The target was a (2Fe-2S)-binding protein from Terriglobia: MPLVKVGSRSELPPGAMAGVTAGGSTLVLCHANGEVHALEGVCPHREGPLAHGALHGNWIVCPWHAWEFDCVTGANDYNPEIRLKKYAVTIQDDDIFVDLS

The starting antibody Fv, numbered sequentially along its heavy (H:) and light (L:) chains, with target residues left unprefixed: VH: QVQLQQSGAELVKPGASVKLSCKASGYTFTNSLFQWVKQRPGQGLEWIGEIFSVNSMKNYNQKFKGKATLTVDTSSSTAYMQLSSLTSEDSAVYYCANWLLRLDYWGQGTTLTVSS VL: DVVMTQTPLSLPVSLGDQASISCRSSQSPLQDGTLVVTHWYLQKPGQSPKLLIYKTSKRASGVPDRFSGSGSGTDFTLKISRVEAEDLGVYFCSQLSSSSDTFGGGTKLEIK

The two are predicted to dock like this:
Amino acid sequence: MPLVKVGSRSELPPGAMAGVTAGGSTLVLCHANGEVHALEGVCPHREGPLAHGALHGNWIVCPWHAWEFDCVTGANDYNPEIRLKKYAVTIQDDDIFVDLS
Amino acid sequence: QVQLQQSGAELVKPGASVKLSCKASGYTFTNSLFQWVKQRPGQGLEWIGEIFSVNSMKNYNQKFKGKATLTVDTSSSTAYMQLSSLTSEDSAVYYCANWLLRLDYWGQGTTLTVSS
Amino acid sequence: DVVMTQTPLSLPVSLGDQASISCRSSQSPLQDGTLVVTHWYLQKPGQSPKLLIYKTSKRASGVPDRFSGSGSGTDFTLKISRVEAEDLGVYFCSQLSSSSDTFGGGTKLEIK
């Protein structure tokens, strides 16, 4: 399966997040430490929309109950056994692509 | 300034229903969570449930299913809680609260008195 | 159905004393991998509850450093290193699970 375009780097400055739907999946894109990451966009607690929260350093903070996930590893800050699925990101020029496989 | 303004005190008869309101202001509330909490006089806090403004998805404490009904009107930034089949055990202060990121906001509380 | 047992129910102190409040959860997060997050609130007389400590040990904005939280497993503690008059009121622990929130029964911190 080829990569799916999910956004542009110029619209995702450092410290920003964006929500996207790709291949029927809700994703969150985050730009931290010069890298763009793509993860599950729905908080496993009670389905909070992660892209509408905040990004503090590498930490995605859910807007509903403030659960936090490391955008690099997907791991929860309190219980690392709880993880967001991560997706491989490829950037071509300004385009952000995600491997949904 | 973020504020949660709750409706005024209510005096109602047993068996009636009442609808309490919680209006949010001073912030953009497109993806707000509204929680409701009960506190009987001199007693602790009980979580009633929560409603998410973006999709009206709800979670209830099992104890309050059938008693409380949560709704939200996003155009007015107002959350509502209807309490049905009132008894004296429903007499309490009811708080709405909004957890926005790492900050909590609480309304001033609405006193409900159920008296014959 | 998580039960939060909070002790003591009443804690009389003199100003300047150290205070310690305990909260025990009936459910262990380590046993089932469920995320369980504990918070602490203060309700001063005539006021709404206000967040003091979130995620066991993190102080909310504006909370003095004389407040500290700790805990693991099912046992959680709030400490006040030197009680001031503004600290008087009722303290509640809370626990957020995957499906519900639960409050402890409260601890009234009051002057002897």

Every structure and outcome here reflects a model's prediction, not a measurement at the bench.

## Step 1: Light CDR1 and CDR3

Predicted binding after L:Gly33Tyr and L:Asp101Val was reduced, so the starting design remained the template. L:Gly33 had only grazed Ile82, but L:Asp101 had formed a salt bridge with Arg46, which valine cannot make. The lost charge pair was a plausible cause, though the variant could not be placed reliably on the target.

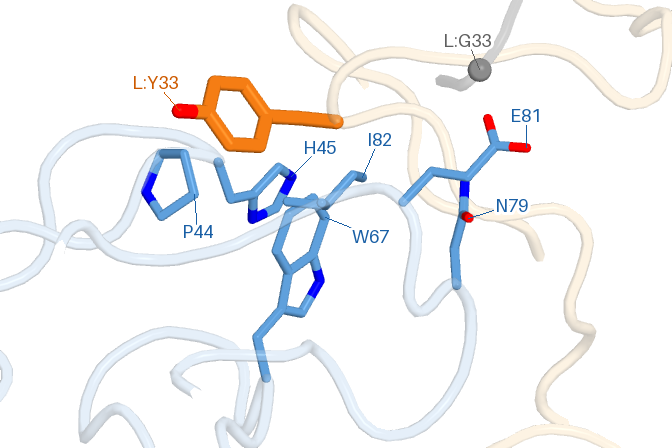
L:Gly33Tyr near Trp67, Asn79 and Ile82, overlaid on the earlier pose, with the old side chain gray, the new one orange and target residues blue. Dashes in these pictures mark polar contacts in a single prediction; the description keeps to bonds found in a majority of the models.

## Step 2: The heavy CDRs and light CDR1

H:Asn31Ser, H:Phe52Arg, H:Arg102Gln and L:Val37Ile likely disfavored complex formation, and the template stood. H:Asn31 had hydrogen-bonded to His52, H:Phe52 had lain against Trp64 and His65, and L:Val37 against Trp67. H:Arg102 had engaged His56, Val61 and, through a salt bridge, Glu68. No dependable pose emerged, but putting charge into an aromatic contact while neutralizing a salt bridge could well have been costly.

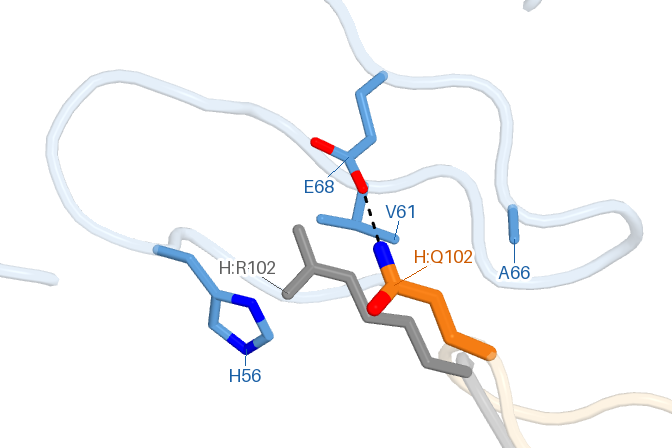
H:Arg102Gln with His56, Val61 and Glu68.

## Step 3: Light CDR1

Predicted affinity for the L:Leu35Tyr, L:Val36Ile variant stayed about the same, and neither edit was kept. Tyrosine preserved the leucine's packing against Trp67 and Ile82 but not Tyr78, while L:Ile36 brushed Tyr78 just as valine had. Elsewhere, H:Phe52 lost touch with His65. This hydrophobic patch seemed to tolerate extra bulk without rewarding it.

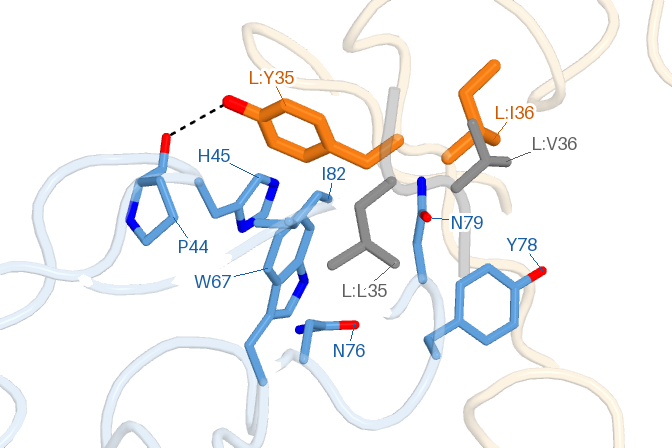
L:Leu35Tyr and L:Val36Ile beside Trp67, Tyr78 and Ile82.

## Step 4: Heavy CDR2 and light CDR3

The model suggested that H:Phe52Trp with L:Ser98Lys raised affinity, and this became the template. Where phenylalanine had met Trp64 and His65, the broader indole spanned Pro49, His52, Pro63 and Trp64, rings well suited to a flat aromatic partner. L:Lys98 simply kept the backbone hydrogen bond to Arg46. H:Met57 gained packing against Trp64 and L:Thr56 against Tyr78, while H:Leu101 drew away from Gly53 and Ala54. Tryptophan looked the likelier contributor, but was not tested alone.

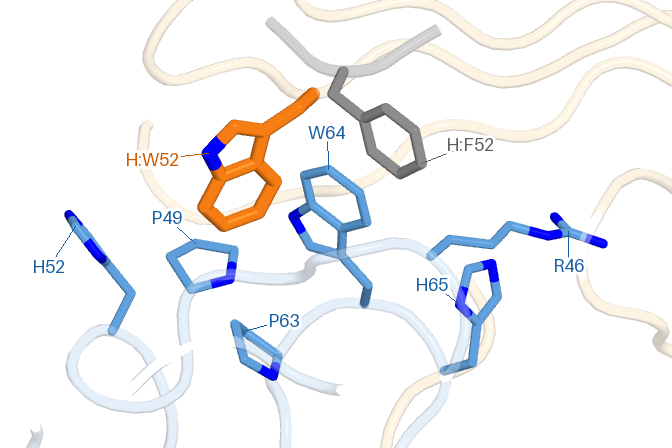
H:Phe52Trp among Pro49, His52, Pro63 and Trp64.

## Step 5: Heavy CDR2 and CDR3, light CDR1

Modelled binding after H:Glu50Thr, H:Arg102Lys, L:Thr34Asp and L:Leu35Phe fell sharply, leaving the template unchanged. H:Glu50 had paired with Arg46 and hydrogen-bonded to His65, and a short, neutral threonine could hardly replace it. The other edits altered the partner of Glu68 and the loop covering Trp67 and Ile82. With the variant's placement uncertain, the blame could not be divided.

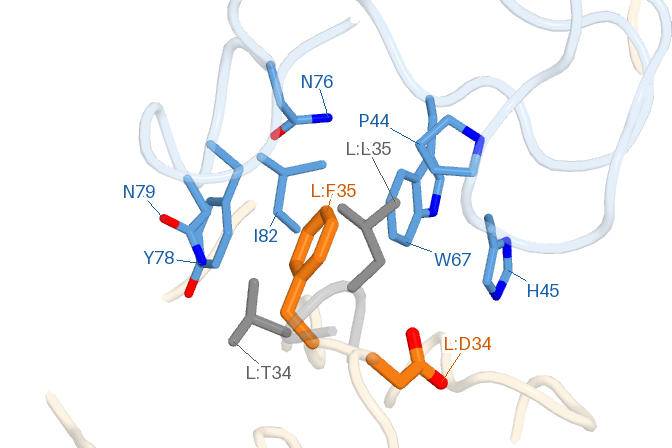
L:Leu35Phe and L:Thr34Asp near Trp67, Tyr78 and Ile82.

## Step 6: CDR2 and other loops of both chains

H:Ser53Pro, H:Asp104Glu, L:Val36Thr and L:Thr56Val were predicted to favor complex formation strongly, and all entered the template. Neither heavy-chain position touched the target consistently, before or after. L:Thr36 skimmed Trp67 as well as Tyr78, and L:Val56 gave up threonine's hydrogen bond to Tyr78 while still resting on its ring. H:Arg102 settled closer against Glu68, and L:Lys55 against Tyr78. These modest shifts did not explain so large a gain. Proline may have stiffened the loop beside H:Trp52, but that was conjecture.

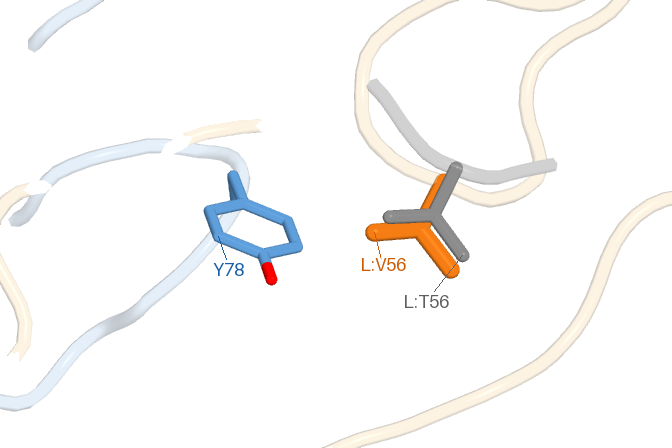
L:Thr56Val next to Tyr78.

## Step 7: Heavy CDR2 and CDR3, light CDR1 and CDR3

Predicted affinity for the H:Glu50Ser, H:Arg102Gln, L:Thr36Ile, L:Ser97Gln variant went down steeply, and it was discarded. L:Thr36 had been peripheral, and L:Ser97 had bonded to His45 and Arg46 through its backbone. The heavy-chain edits, however, removed the charges facing both Arg46 and Glu68. That seemed the likeliest explanation, although the model found no convincing pose.

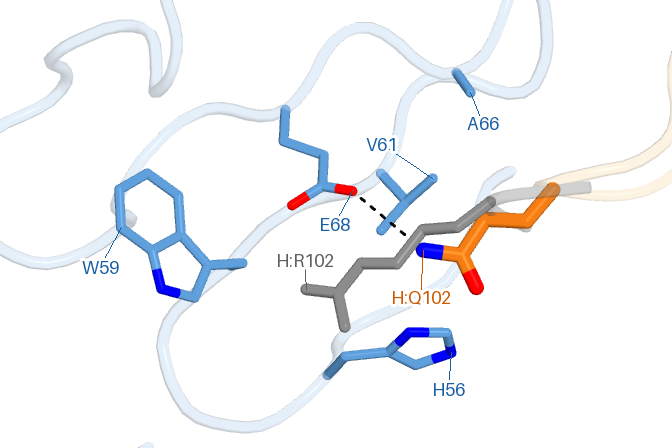
H:Arg102Gln with His56, Trp59 and Glu68.

## Step 8: Heavy CDR1 and CDR2

The model suggested that H:Leu33Phe with H:Glu50Arg left affinity far lower, so the template was retained. H:Leu33 had fitted against Trp64 and His65, where a phenyl ring might crowd. Arginine at H:50 would bring a positive charge toward Arg46, turning attraction into repulsion. Both readings rested on the old contacts, since the new pose was unreliable.

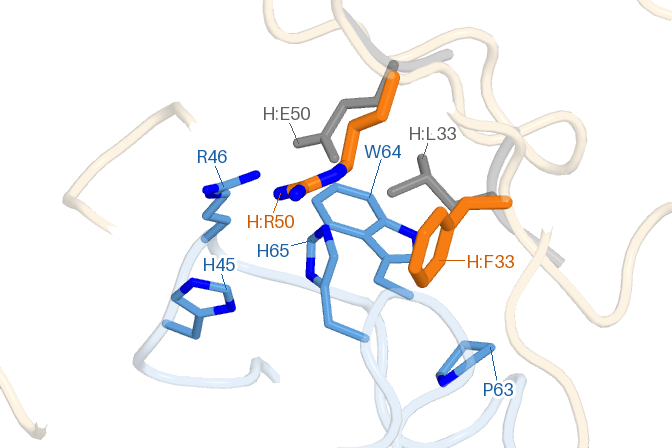
H:Leu33Phe and H:Glu50Arg near Arg46, Trp64 and His65, overlaid on the earlier pose.

## Step 9: Heavy CDR2 and CDR3, light CDR1 and CDR3

Computed binding after H:Val54Gly, H:Arg102Tyr, L:Val37Ser and L:Ser99Leu was greatly reduced, and none was adopted. H:Tyr102 hydrogen-bonded to His56 and Glu68 and reached Val61, but could not form the salt bridge. L:Ser37 kept Trp67 and lost Tyr78, H:Gly54 lost a faint contact with His52, and L:99 stayed marginal to Arg46. L:Lys55 also loosened from Asp77 and Tyr78. The new contacts, including those of L:Leu35 with His45, Phe69 and Asn76, apparently could not compensate.

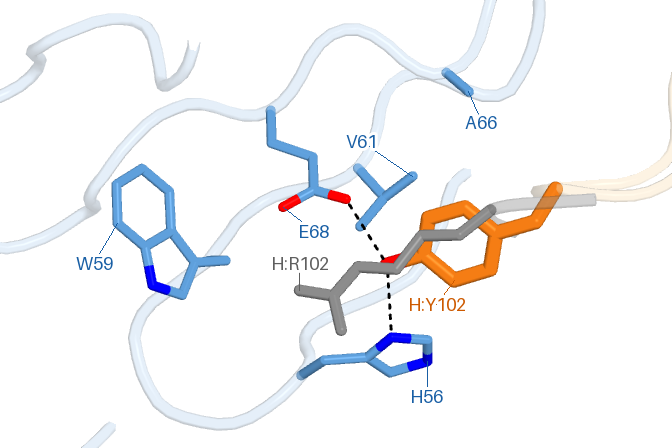
H:Arg102Tyr with His56, Val61 and Glu68.

## Step 10: Both CDR3 loops

H:Arg102Lys with L:Ser97Ala was expected to disfavor complex formation strongly, and the template held. L:Ala97 retained the backbone bonds to His45 and Arg46. Lysine kept the Glu68 salt bridge but no longer lay against His56 or Glu68, and L:Lys55 slipped off Tyr78. This hinted that arginine's flat guanidinium offered more than charge, though the lost serine hydroxyl could also have mattered.

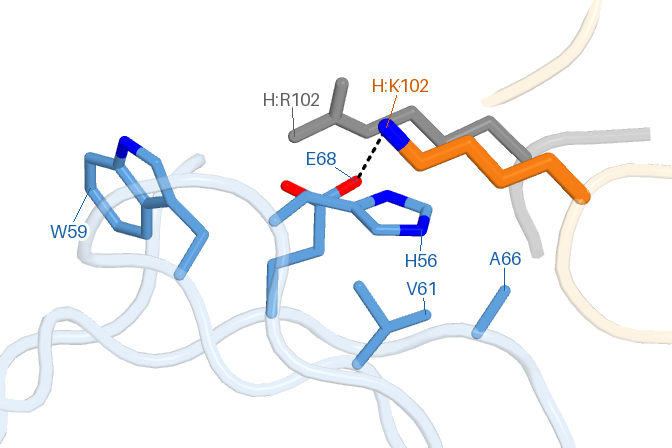
H:Arg102Lys with His56, Trp59 and Glu68.

## Step 11: Heavy CDR2 and light CDR3

Predicted affinity for the H:Trp52Phe, L:Ser100Pro variant dropped heavily, and both edits were set aside. Phenylalanine returned to Trp64 and His65, abandoning Pro49, His52 and Pro63. Proline, which lacks an amide hydrogen and restricts the backbone, lost the main-chain bond that L:Ser100 had made to Arg46. Either change could have hurt, and H:Leu101 regaining Gly53 and Ala54 did not offset them.

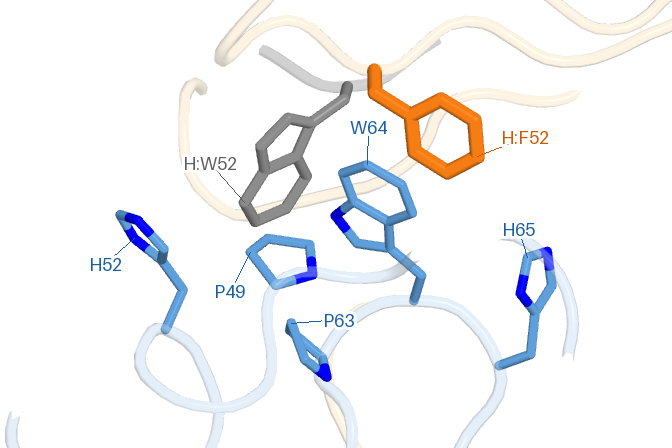
H:Trp52Phe among Pro49, His52, Pro63, Trp64 and His65.

## Step 12: Heavy CDR2 and light CDR3

The model put affinity lower after H:Asn59Tyr and L:Leu96Gly, so the template stayed. Tyrosine turned a glancing contact with Arg46 into a hydrogen bond to its backbone. Glycine, however, removed the side chain that had nestled against His45 and His65. The lost packing probably outweighed the new bond.

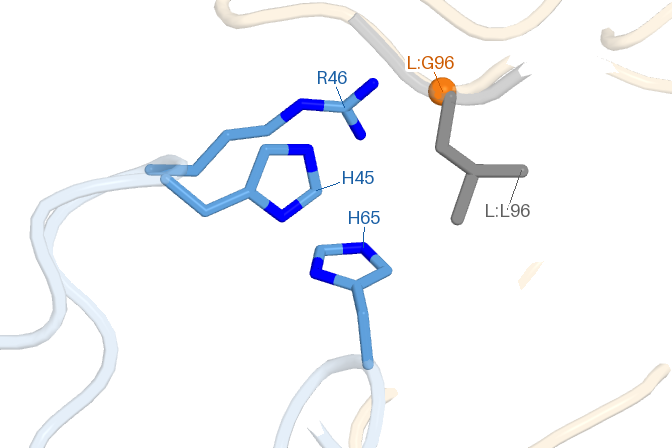
L:Leu96Gly beside His45, Arg46 and His65.

## Step 13: Heavy CDR3 and light CDR2

Predicted binding after H:Leu101Ala and L:Val56Thr was essentially unchanged, and the template kept its residues. Alanine, like leucine, only skirted Ala54, Val61 and Ala66, and now also His56. L:Thr56 traded packing against Tyr78 for the original hydrogen bond. Unless the edits cancelled, both positions were permissive, and valine at L:56 was probably not the main source of the gain in step 6.

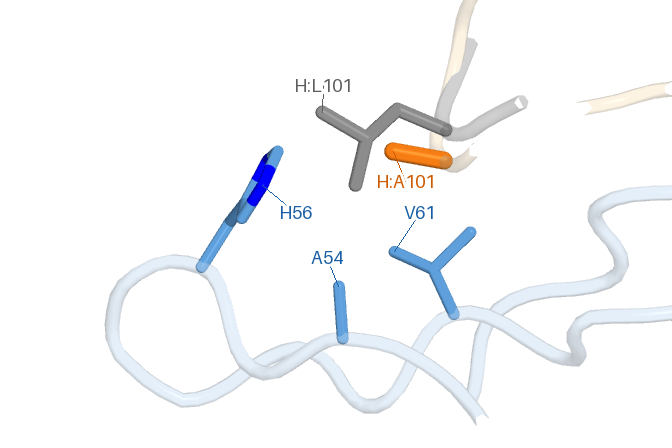
H:Leu101Ala near Ala54, His56 and Val61.

## Step 14: Light CDR3

L:Leu96Val, L:Ser97Thr, L:Ser99Ala and L:Asp101Glu likely disfavored complex formation, and were not carried forward. L:Thr97 kept the backbone bonds, and L:Ala99 remained at the fringe of Arg46. But the shorter L:Val96 no longer sat against His45 and His65, and L:Glu101 lost the Arg46 salt bridge despite keeping its charge. Side-chain length appeared to matter in this loop.

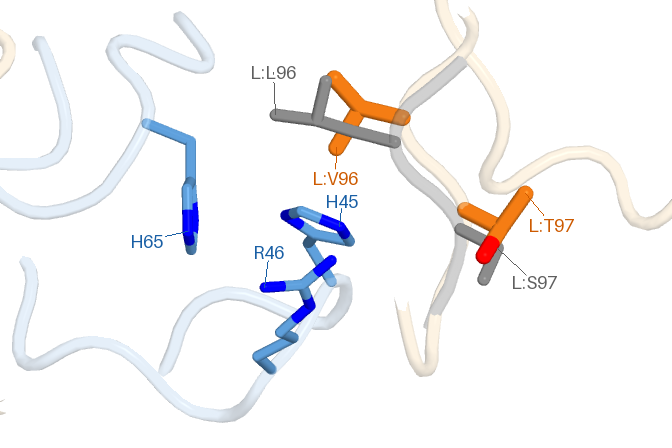
L:Ser97Thr and L:Leu96Val with His45, Arg46 and His65.

## Step 15: Heavy CDR3, light CDR1 and CDR3

Predicted affinity for the H:Arg102Lys, L:Thr36Arg, L:Leu96Val, L:Ser100Ala variant went far down, and the template was kept. Lysine again held Glu68 but not His56, and valine again fell short of His45 and His65. L:Arg36 only brushed Tyr78, L:Ala100 preserved the backbone bond to Arg46, and L:Lys55 eased away from Asp77. The lost histidine contacts were the likeliest cost.

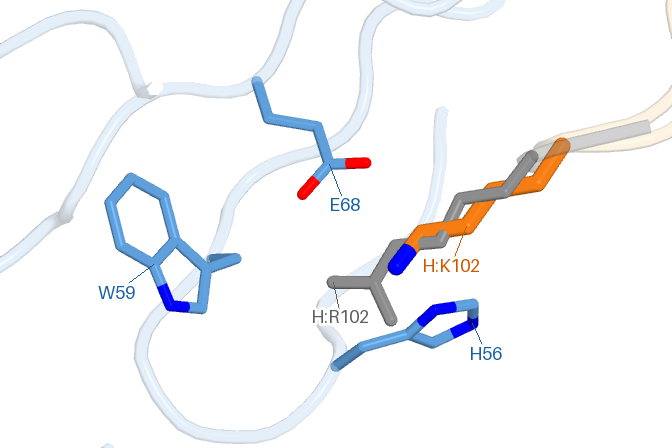
H:Arg102Lys with His56, Trp59 and Glu68.

## What the predictions favored

The best design came from step 6 and was predicted to bind far better than the start, with a confidently modelled interface. It carried H:Phe52Trp, H:Ser53Pro, H:Asp104Glu, L:Val36Thr, L:Thr56Val and L:Ser98Lys.

Its sequence was: VH: QVQLQQSGAELVKPGASVKLSCKASGYTFTNSLFQWVKQRPGQGLEWIGEIWPVNSMKNYNQKFKGKATLTVDTSSSTAYMQLSSLTSEDSAVYYCANWLLRLEYWGQGTTLTVSS VL: DVVMTQTPLSLPVSLGDQASISCRSSQSPLQDGTLTVTHWYLQKPGQSPKLLIYKVSKRASGVPDRFSGSGSGTDFTLKISRVEAEDLGVYFCSQLSKSSDTFGGGTKLEIK

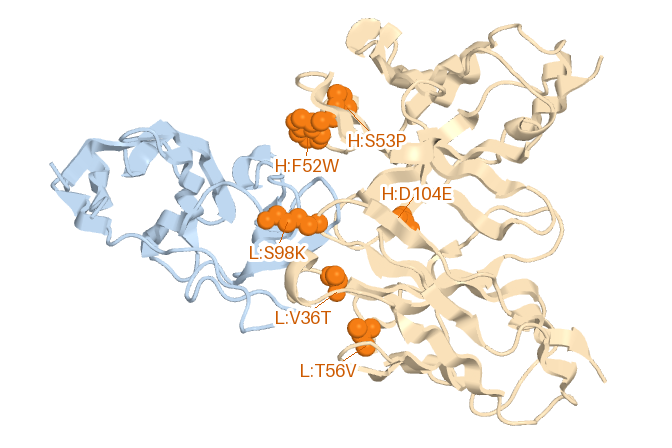
The final complex, with the target pale blue, the binder pale orange and side chains that differ from the start as orange spheres.

The predictions favored surrounding Arg46 with glutamate at H:50, aspartate at L:101 and backbone hydrogen bonds from L:97, L:98 and L:100. Glu68 and His56 were best served by arginine at H:102. Lysines at L:55 and L:58, never varied, paired with Asp77, and L:Lys55 also with Glu68.

The target's ring-rich surface suited fitted hydrophobic side chains: tryptophan at H:52 across Pro49, His52, Pro63 and Trp64, leucine at L:96 against His45 and His65, and H:Leu33 and H:Trp99 around His65. L:Leu35 and L:Val37 covered Trp67, Tyr78 and Ile82, while L:35, L:56 and H:101 showed some latitude.

Since edits always came in groups, the warnings remained inferences. The predictions argued against removing or reversing the acids facing Arg46, replacing H:Arg102 even with lysine, shrinking H:Trp52 or L:Leu96, and putting proline at L:100.